Minibinder design against a Bacteroidota rhodanese-like protein

The target is a rhodanese-like domain-containing protein from Bacteroidota.

Target sequence: MDSFFKDFGNIINGITHLSPKEAYQLCLKGAILLDVRLEIMASYKSFDVPEYLHCHHQEISNYFDRLPKNRPIIVADAVGLRSKEVVIFLIDNGFTIIANLAGGITDWEKDGLPMVVDNKQRLTGSCMCQLRAWGKKSN

Starting binder sequence: HPSEDEIRQAQIDALLDILEPILVGIILVVYAMKAQGATGELKRALKRLQKMEKETIRRIRALA

Modelled complex:
């Protein structure tokens, strides 16, 4: 049992919900932020964190096996509700070091946390789910 | 017949389905303003969409 999220956030029905400030600090300590919003939303504005991945929430079931189960993952969307659904799905598929971003990018922006605007480089492979490319073996 | 919780969740899901195109619409208007200049028509469209965004989020949070 990994203690990475221990003492952070609120646990509701077995799910850890992190405030934006907590989530940012944990991303600086090595958590991966998984953004599950639409590609156009992520390319327009996103989270300025060291490890960032994107996959739309409707595509997660097709690509979740490319996510590292031994790394801490914080799931984020617009307001924290679709991302909660993704957290539940990932827990059901063996992820144990996982949390939700409470309030999504909406509250992240309200709190003045670092953001990237017009980030064409974050969407490697253009309009595609980053997990498709990220899980691909070295050619 | 559905429970109160099932009705509330359906309302939240419907509002989330409405919020997404509002957010996309804002982005598209911003990109149009960058490409063509911030005309009065584009400025009015942006303000309308931002008002819809704020109201939709308020309604989601009141239910959630």
């Amino acid at each position: 049992m990994d203690s990475f999220f221990k003492d952070f956030g609120n646990i509701i029905n077995g799910i850890t919900h992190l405030s934006p400030k907590e989530a940012y600090q944990l991303c600086l300590k090595g958590a991966i932020l998984l953004d599950v919003r639409l590609e156009i939303m992520a390319s327009y504005k996103s989270f300025d964190v060291p490890e960032y991945l994107h996959c739309h929430h409707q595509e997660i079931s097709n690509y979740f096996d490319r996510l590292p189960k031994n790394r801490p993952i914080i799931v984020a969307d617009a307001v924290g509700l679709r991302s909660k659904e993704v957290v539940i799905f990932l827990i059901d598929n063996g992820f144990t070091i996982i949390a939700n971003l409470a309030g999504g990018i909406t509250d992240w922006e309200k709190d003045g946390l670092p953001m990237v605007v017009d980030n064409k480089q974050r969407l490697t492979g253009s309009c595609m789910c980053q997990l498709r490319a990220w899980g691909k073996k070295s050619n | 017949h559905p429970s109160e919780d099932e009705i509330r969740q359906a309302q939240i899901d419907a509002l989330l389905d409405i919020l997404e195109p509002i957010l996309v619409g804002i982005i598209l208007v911003v990109y149009a303003m960058k490409a063509q200049g911030a005309t009065g028509e584009l400025k009015r469209a942006l303000k309308r969409l931002q008002k819809m965004e704020k109201e939709t989020i308020r309604r989601i949070r009141a239910l959630a």

All structures and binding outcomes described here are computed predictions, and none has been measured.

1. I27T+L28M+Y31D comes out far behind the starting design in the prediction. In the binder's first helix, I27 originally rests against target I40, M41 and Y44, while Y31 lies on Y44 and hydrogen-bonds to target D118. Binder L28 only grazes I40. The candidate cannot be placed reliably on the target, possibly because two large side chains give way to small polar ones. The starting design remains the incumbent.

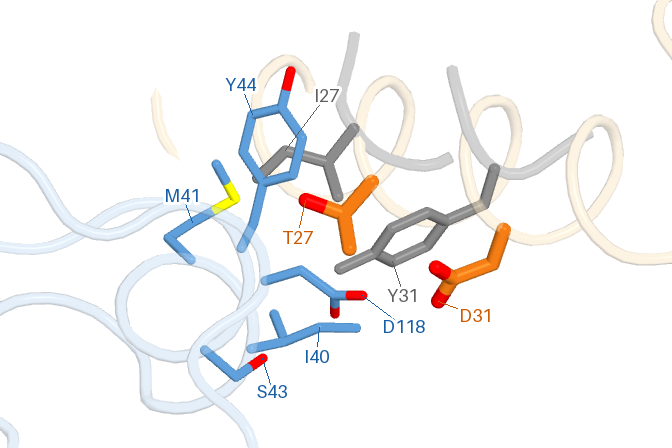
I27T+Y31D near target I40, M41, S43, Y44 and D118, with old side chains gray, new ones orange and target residues blue. Each close-up shows one of several predicted models, with close polar atoms joined by dashes; the discussion ignores those that don't recur across predictions.

2. D17E is about level with the incumbent in the prediction and is not kept. Either acid at this first-helix position forms a salt bridge with target R82, whose flexible side chain seems to accommodate the extra length.

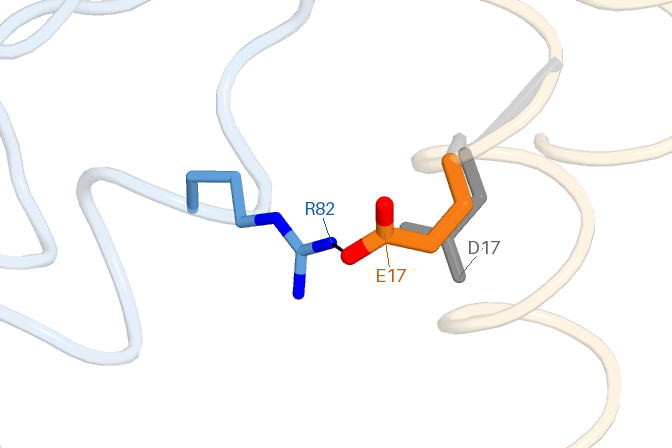
D17E beside target R82.

3. With V24Y+Y31H+I60M, the design falls far behind in the prediction. Binder V24 had sat against target I40 and Y31 had engaged Y44 and D118, while I60, in the second helix, hardly reached target L81. No dependable arrangement emerges for the candidate. Tyrosine may be too bulky at position 24, but its effect is not isolated.

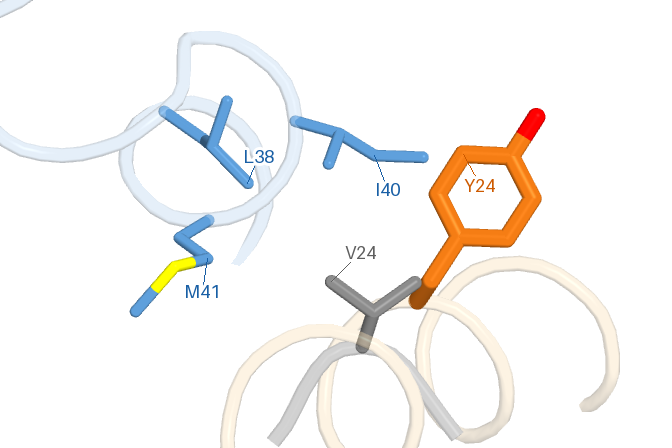
V24Y with target L38, I40 and M41.

4. The prediction puts L16Y+L23R+R61K far behind. Where binder L16 leaned on target R82, tyrosine also meets D77 and V79, hydrogen-bonding to D77 and the R82 backbone. Binder R23 keeps the leucine's contact with target M41 and adds a hydrogen bond to T106, and K61 preserves the second helix's salt bridge to target D107. These richer contacts do not explain the result, though burying polar groups in place of leucines may be costly.

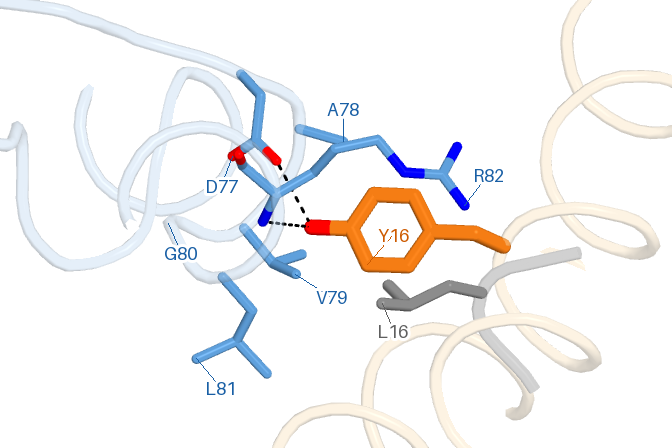
L16Y alongside the target stretch from D77 to R82.

5. L19I+Y31L+I60L ends up far behind in the prediction. Binder L19 and I60 had only brushed target V79 and L81, respectively, and both mutations are conservative. Y31L removes the ring that met target Y44 and the hydroxyl suited to bonding with D118. That makes it a reasonable suspect, but the candidate's placement is too uncertain to check.

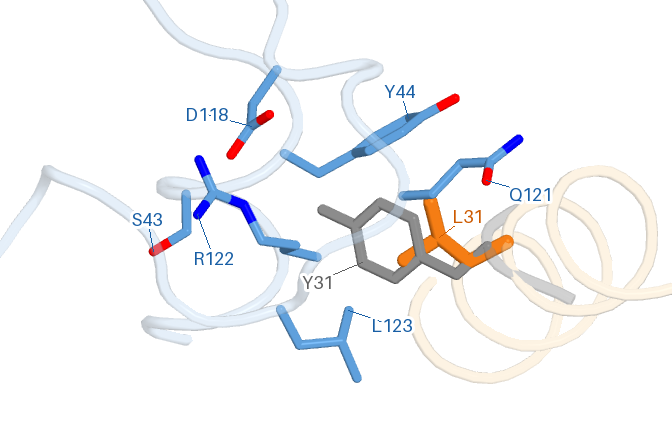
Y31L among target S43, Y44, D118, Q121, R122 and L123.

6. For I27A+Y31N+R61E, the predicted result is far behind the incumbent. The first two mutations shrink side chains that covered target I40, M41 and Y44. The third reverses the charge that paired with target D107. Lost packing and repulsion between acids are both plausible causes, although there is no trustworthy model of the new contacts.

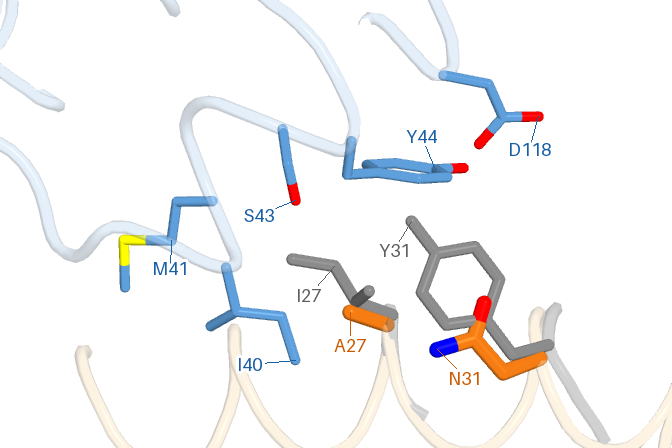
I27A+Y31N laid onto the incumbent's pose, with target I40, M41, S43, Y44 and D118.

7. V30T+Y31R+E53R comes out ahead in the prediction and becomes the incumbent. Binder T30 and R31 touch target Y44 more lightly than their predecessors, and R31 also skims I40 and S43. Target D118 loses both its hydrogen bond from binder Y31 and its salt bridge with binder K34. In the second helix, R53 just reaches target T106, where E53 had no lasting partner. The contacts do not account for the gain, and no single mutation can be credited.

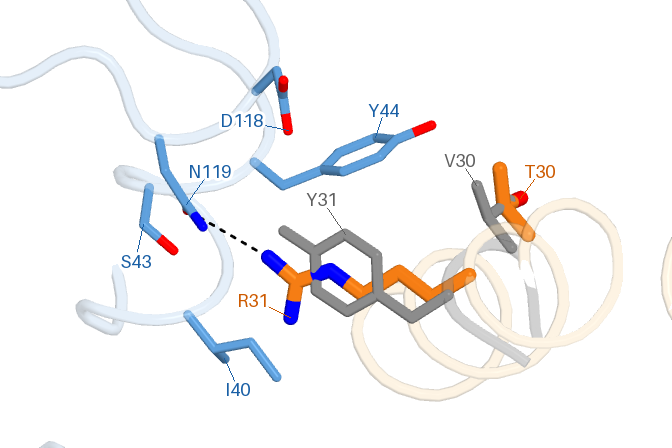
V30T+Y31R near target I40, S43, Y44, D118 and N119.

8. E20I lands far behind the new incumbent in the prediction. Binder E20, in the first helix, had lain against target L38 and M41, and with isoleucine there the binder finds no convincing position. Despite those nonpolar neighbours, the site appears to need an acidic or polar tip, or to tolerate branching near the backbone poorly.

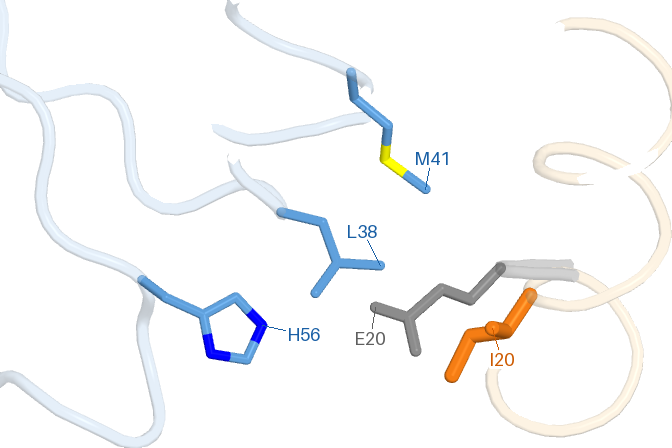
E20I superimposed on the incumbent's pose, with target L38, M41 and H56.

9. In the prediction, I27V+T30W+R61M comes out behind. Binder V27 holds target I40 and Y44 but gives up M41, while W30 spreads over Y44 and D118, where threonine made little contact. Uncharged M61 loses the salt bridge to target D107 and finds no replacement. That loss may outweigh the tryptophan's added packing.

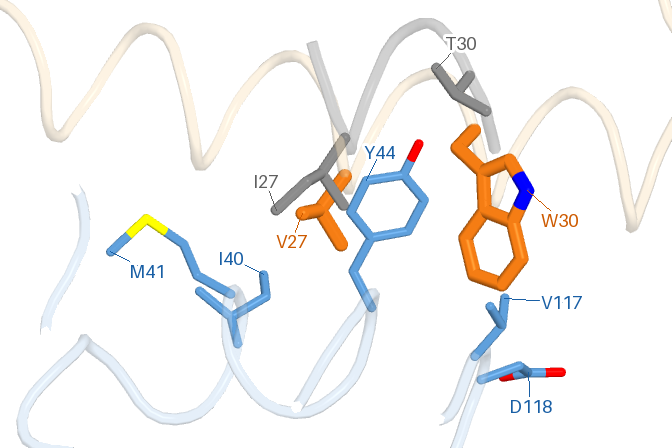
I27V+T30W with target I40, M41, Y44, V117 and D118.

10. R61Q alone leaves the design far behind in the prediction. Binder R61 had paired with target D107, whereas glutamine makes no persistent contact. The positive charge thus seems valuable here, even with the like charge of target K110 close by.

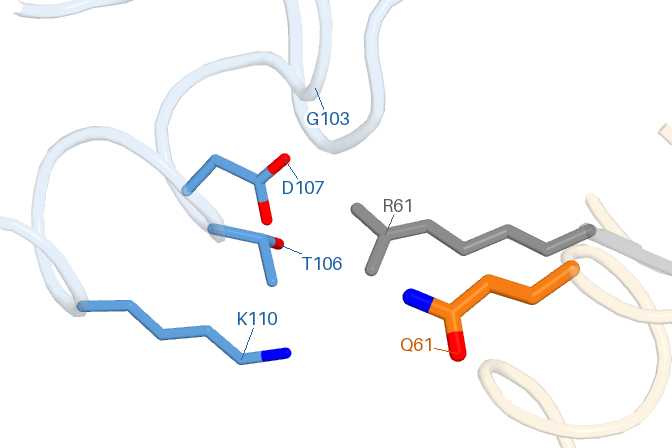
R61Q near target G103, T106, D107 and K110.

11. L23Q+I27V+R61Q finishes behind the incumbent in the prediction. Binder Q23 still meets target M41, V27 retains I40 and Y44 without M41, and binder L28 settles against I40. Q61 keeps only a glancing contact with target D107. The setback is smaller than with R61Q alone, suggesting that one or both of the other mutations compensate in part.

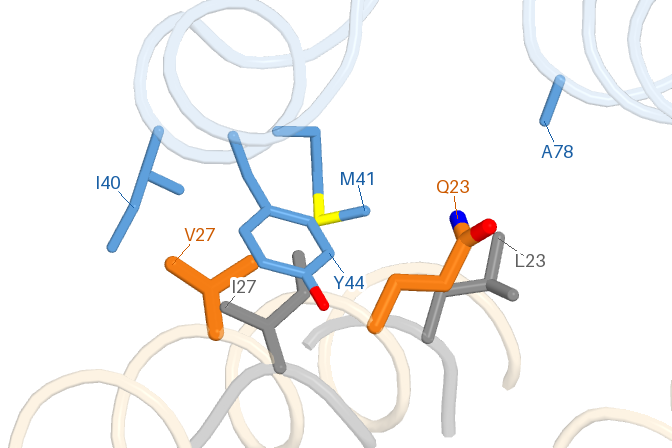
L23Q+I27V beside target I40, M41, Y44 and A78.

12. On its own, I27V comes out ahead in the prediction and is carried forward. Isoleucine had spanned target I40, M41 and Y44, while valine in this model rests on just Y44. Meanwhile binder L28 closes onto I40, and binder R31 gains a hydrogen bond to target S43. A slightly smaller nonpolar side chain may let the neighbouring part of the helix seat better.

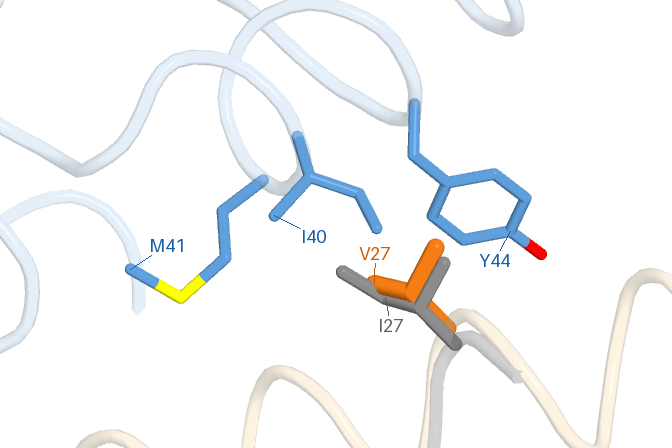
I27V with target I40, M41 and Y44.

13. The prediction places L16V behind the incumbent. Valine keeps the leucine's contact with target R82 and adds L81. However, binder D13 loses its salt bridge to R82, and the binder's terminal A64 comes away from L81. The shorter, branched residue may shift this end of the interface, and it is also less suited to a helix.

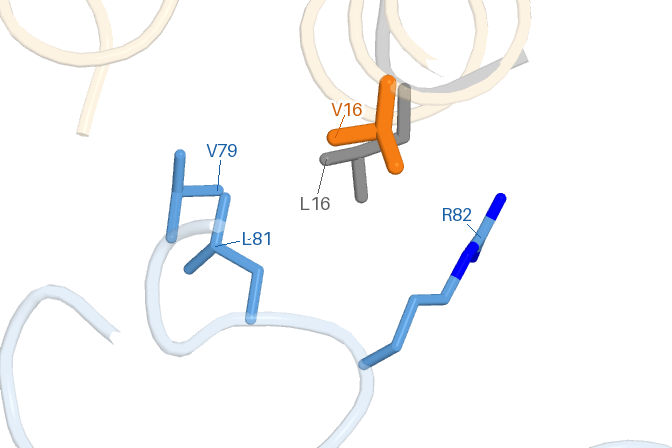
L16V next to target V79, L81 and R82.

14. L16M+K34L+A64P falls behind in the prediction. Binder M16 reaches target V79 and L81 as well as R82, and L34 meets target N119, where lysine had only skimmed Y44 and D118. On the other hand, P64 loses the alanine's contact with L81, and binder E20 leaves target L38. These losses may exceed the gains, but the responsible mutation cannot be singled out.

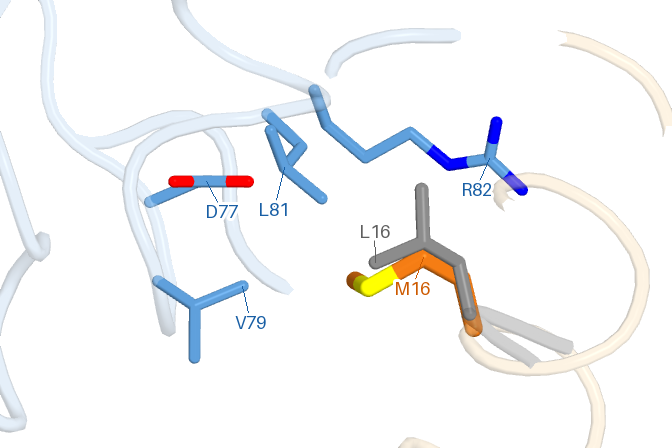
L16M among target D77, V79, L81 and R82.

15. With E20D+P21I+K34F, the design moves ahead in the prediction, and all three mutations are kept. Binder D20 stays against target L38 and forms a salt bridge with R82, as binder D13 loses its own. F34 gains a contact with target N119. Binder R31 exchanges its S43 hydrogen bond and a D118 salt bridge for hydrogen bonds to the backbones of both target residues, and also meets Q121. Position 21 has no regular target contact before or after, though replacing proline may steady the first helix. Any of the three could contribute.

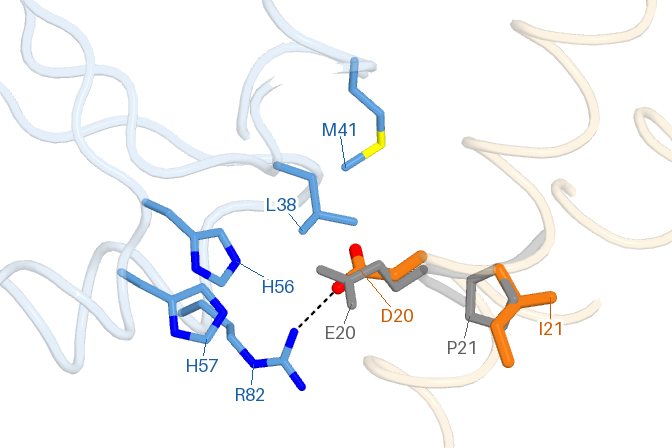
E20D+P21I with target L38, M41, H56, H57 and R82.

16. R61H comes out behind this incumbent in the prediction. The binder's salt bridge to target D107 disappears, and histidine has no stable partner. Being shorter and mostly neutral, it probably lacks the reach and charge that arginine supplies, much as glutamine does.

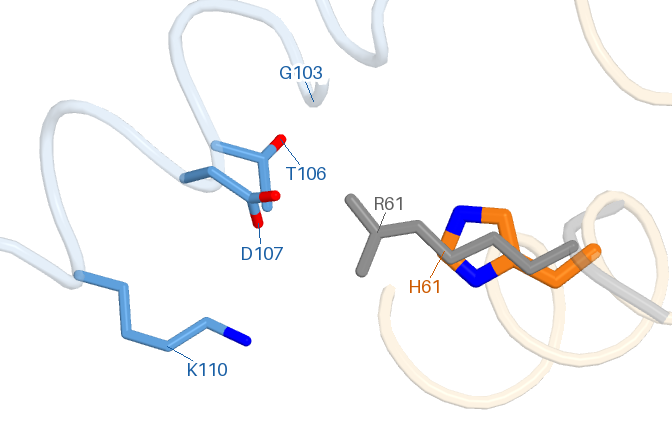
R61H beside target G103, T106, D107 and K110.

17. The prediction for I12M+V27Y+R31Y is far behind. Binder M12 makes fuller contact with target L81 than isoleucine did, and Y27 meets I40 and Y44 as valine did. Y31, however, loses all of the arginine's contacts with target S43, Y44, D118 and Q121, and binder F34 parts from N119. Since Y31 engaged the target in the starting design, its surroundings may be the problem, with bulky Y27 perhaps lifting the helix away.

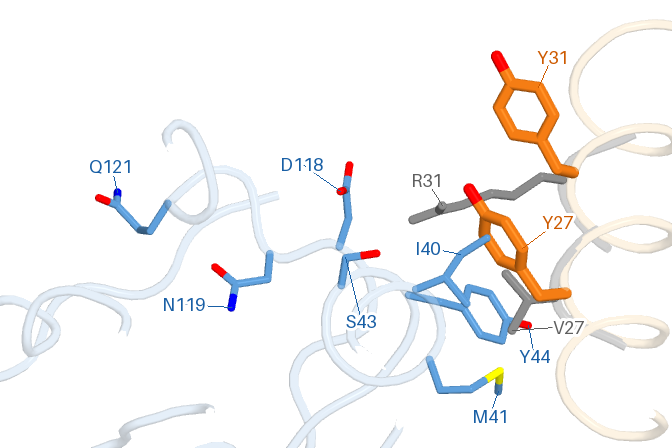
V27Y+R31Y near target I40, M41, S43, Y44, D118, N119 and Q121.

18. V24H+R31I+A64D ends behind the incumbent in the prediction. Binder H24 and D64 maintain the contacts with target I40 and L81, respectively, but bring polar groups to nonpolar partners. I31 touches target L123, giving up the arginine's packing and its hydrogen bonds to the S43 and D118 backbones. Either kind of change could explain the decline.

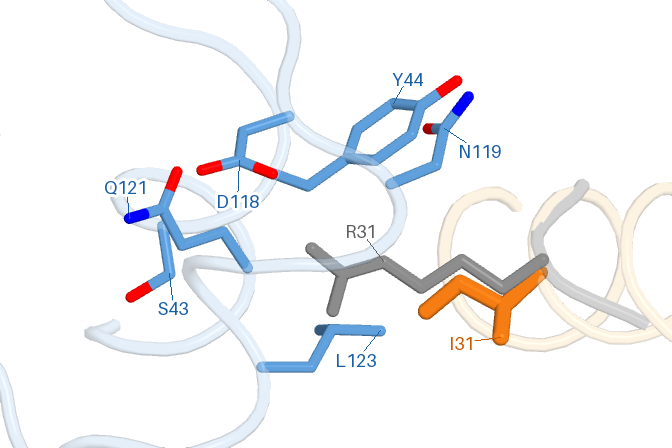
R31I with target S43, Y44, D118, N119, Q121 and L123.

The best design overall is candidate 15, which carries E20D+P21I+I27V+V30T+Y31R+K34F+E53R. It comes out far ahead of the starting design in the prediction, and its interface is modelled with confidence.

Final binder sequence: HPSEDEIRQAQIDALLDILDIILVGIVLVTRAMFAQGATGELKRALKRLQKMRKETIRRIRALA

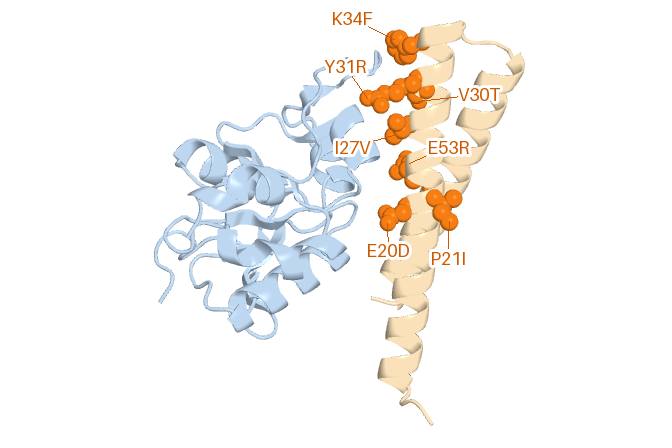
The final complex, with the target pale blue, the binder pale orange and side chains that differ from the start as orange spheres.

Against this target, the predictions favor a first helix that lays modest nonpolar side chains on target I40, M41 and Y44. Binder L23, V24, V27 and L28 do this, with T30 alongside. Valine is preferred to isoleucine at position 27, while candidates with alanine, threonine or tyrosine there fall far behind, always with other mutations present. Further along, the favored design uses R31 to hydrogen-bond to the target backbone at S43 and D118, and F34 to cover N119. Neither residue is tested alone, nor is the removal of proline at position 21.

The predictions also favor complementary charges at two sites. Target R82 takes acids at binder positions 17 and 20, with aspartate or glutamate serving about equally at 17, and target D107 takes arginine at binder position 61. Around these pairs, binder L16, I57 and A64 supply nonpolar contact with target R82, V79 and L81, respectively. The clearest changes to avoid are isoleucine at 20, valine at 16 and neutral replacements at 61. Extra contacts alone are a poor guide, since several candidates gain them and still come out behind in predicted binding.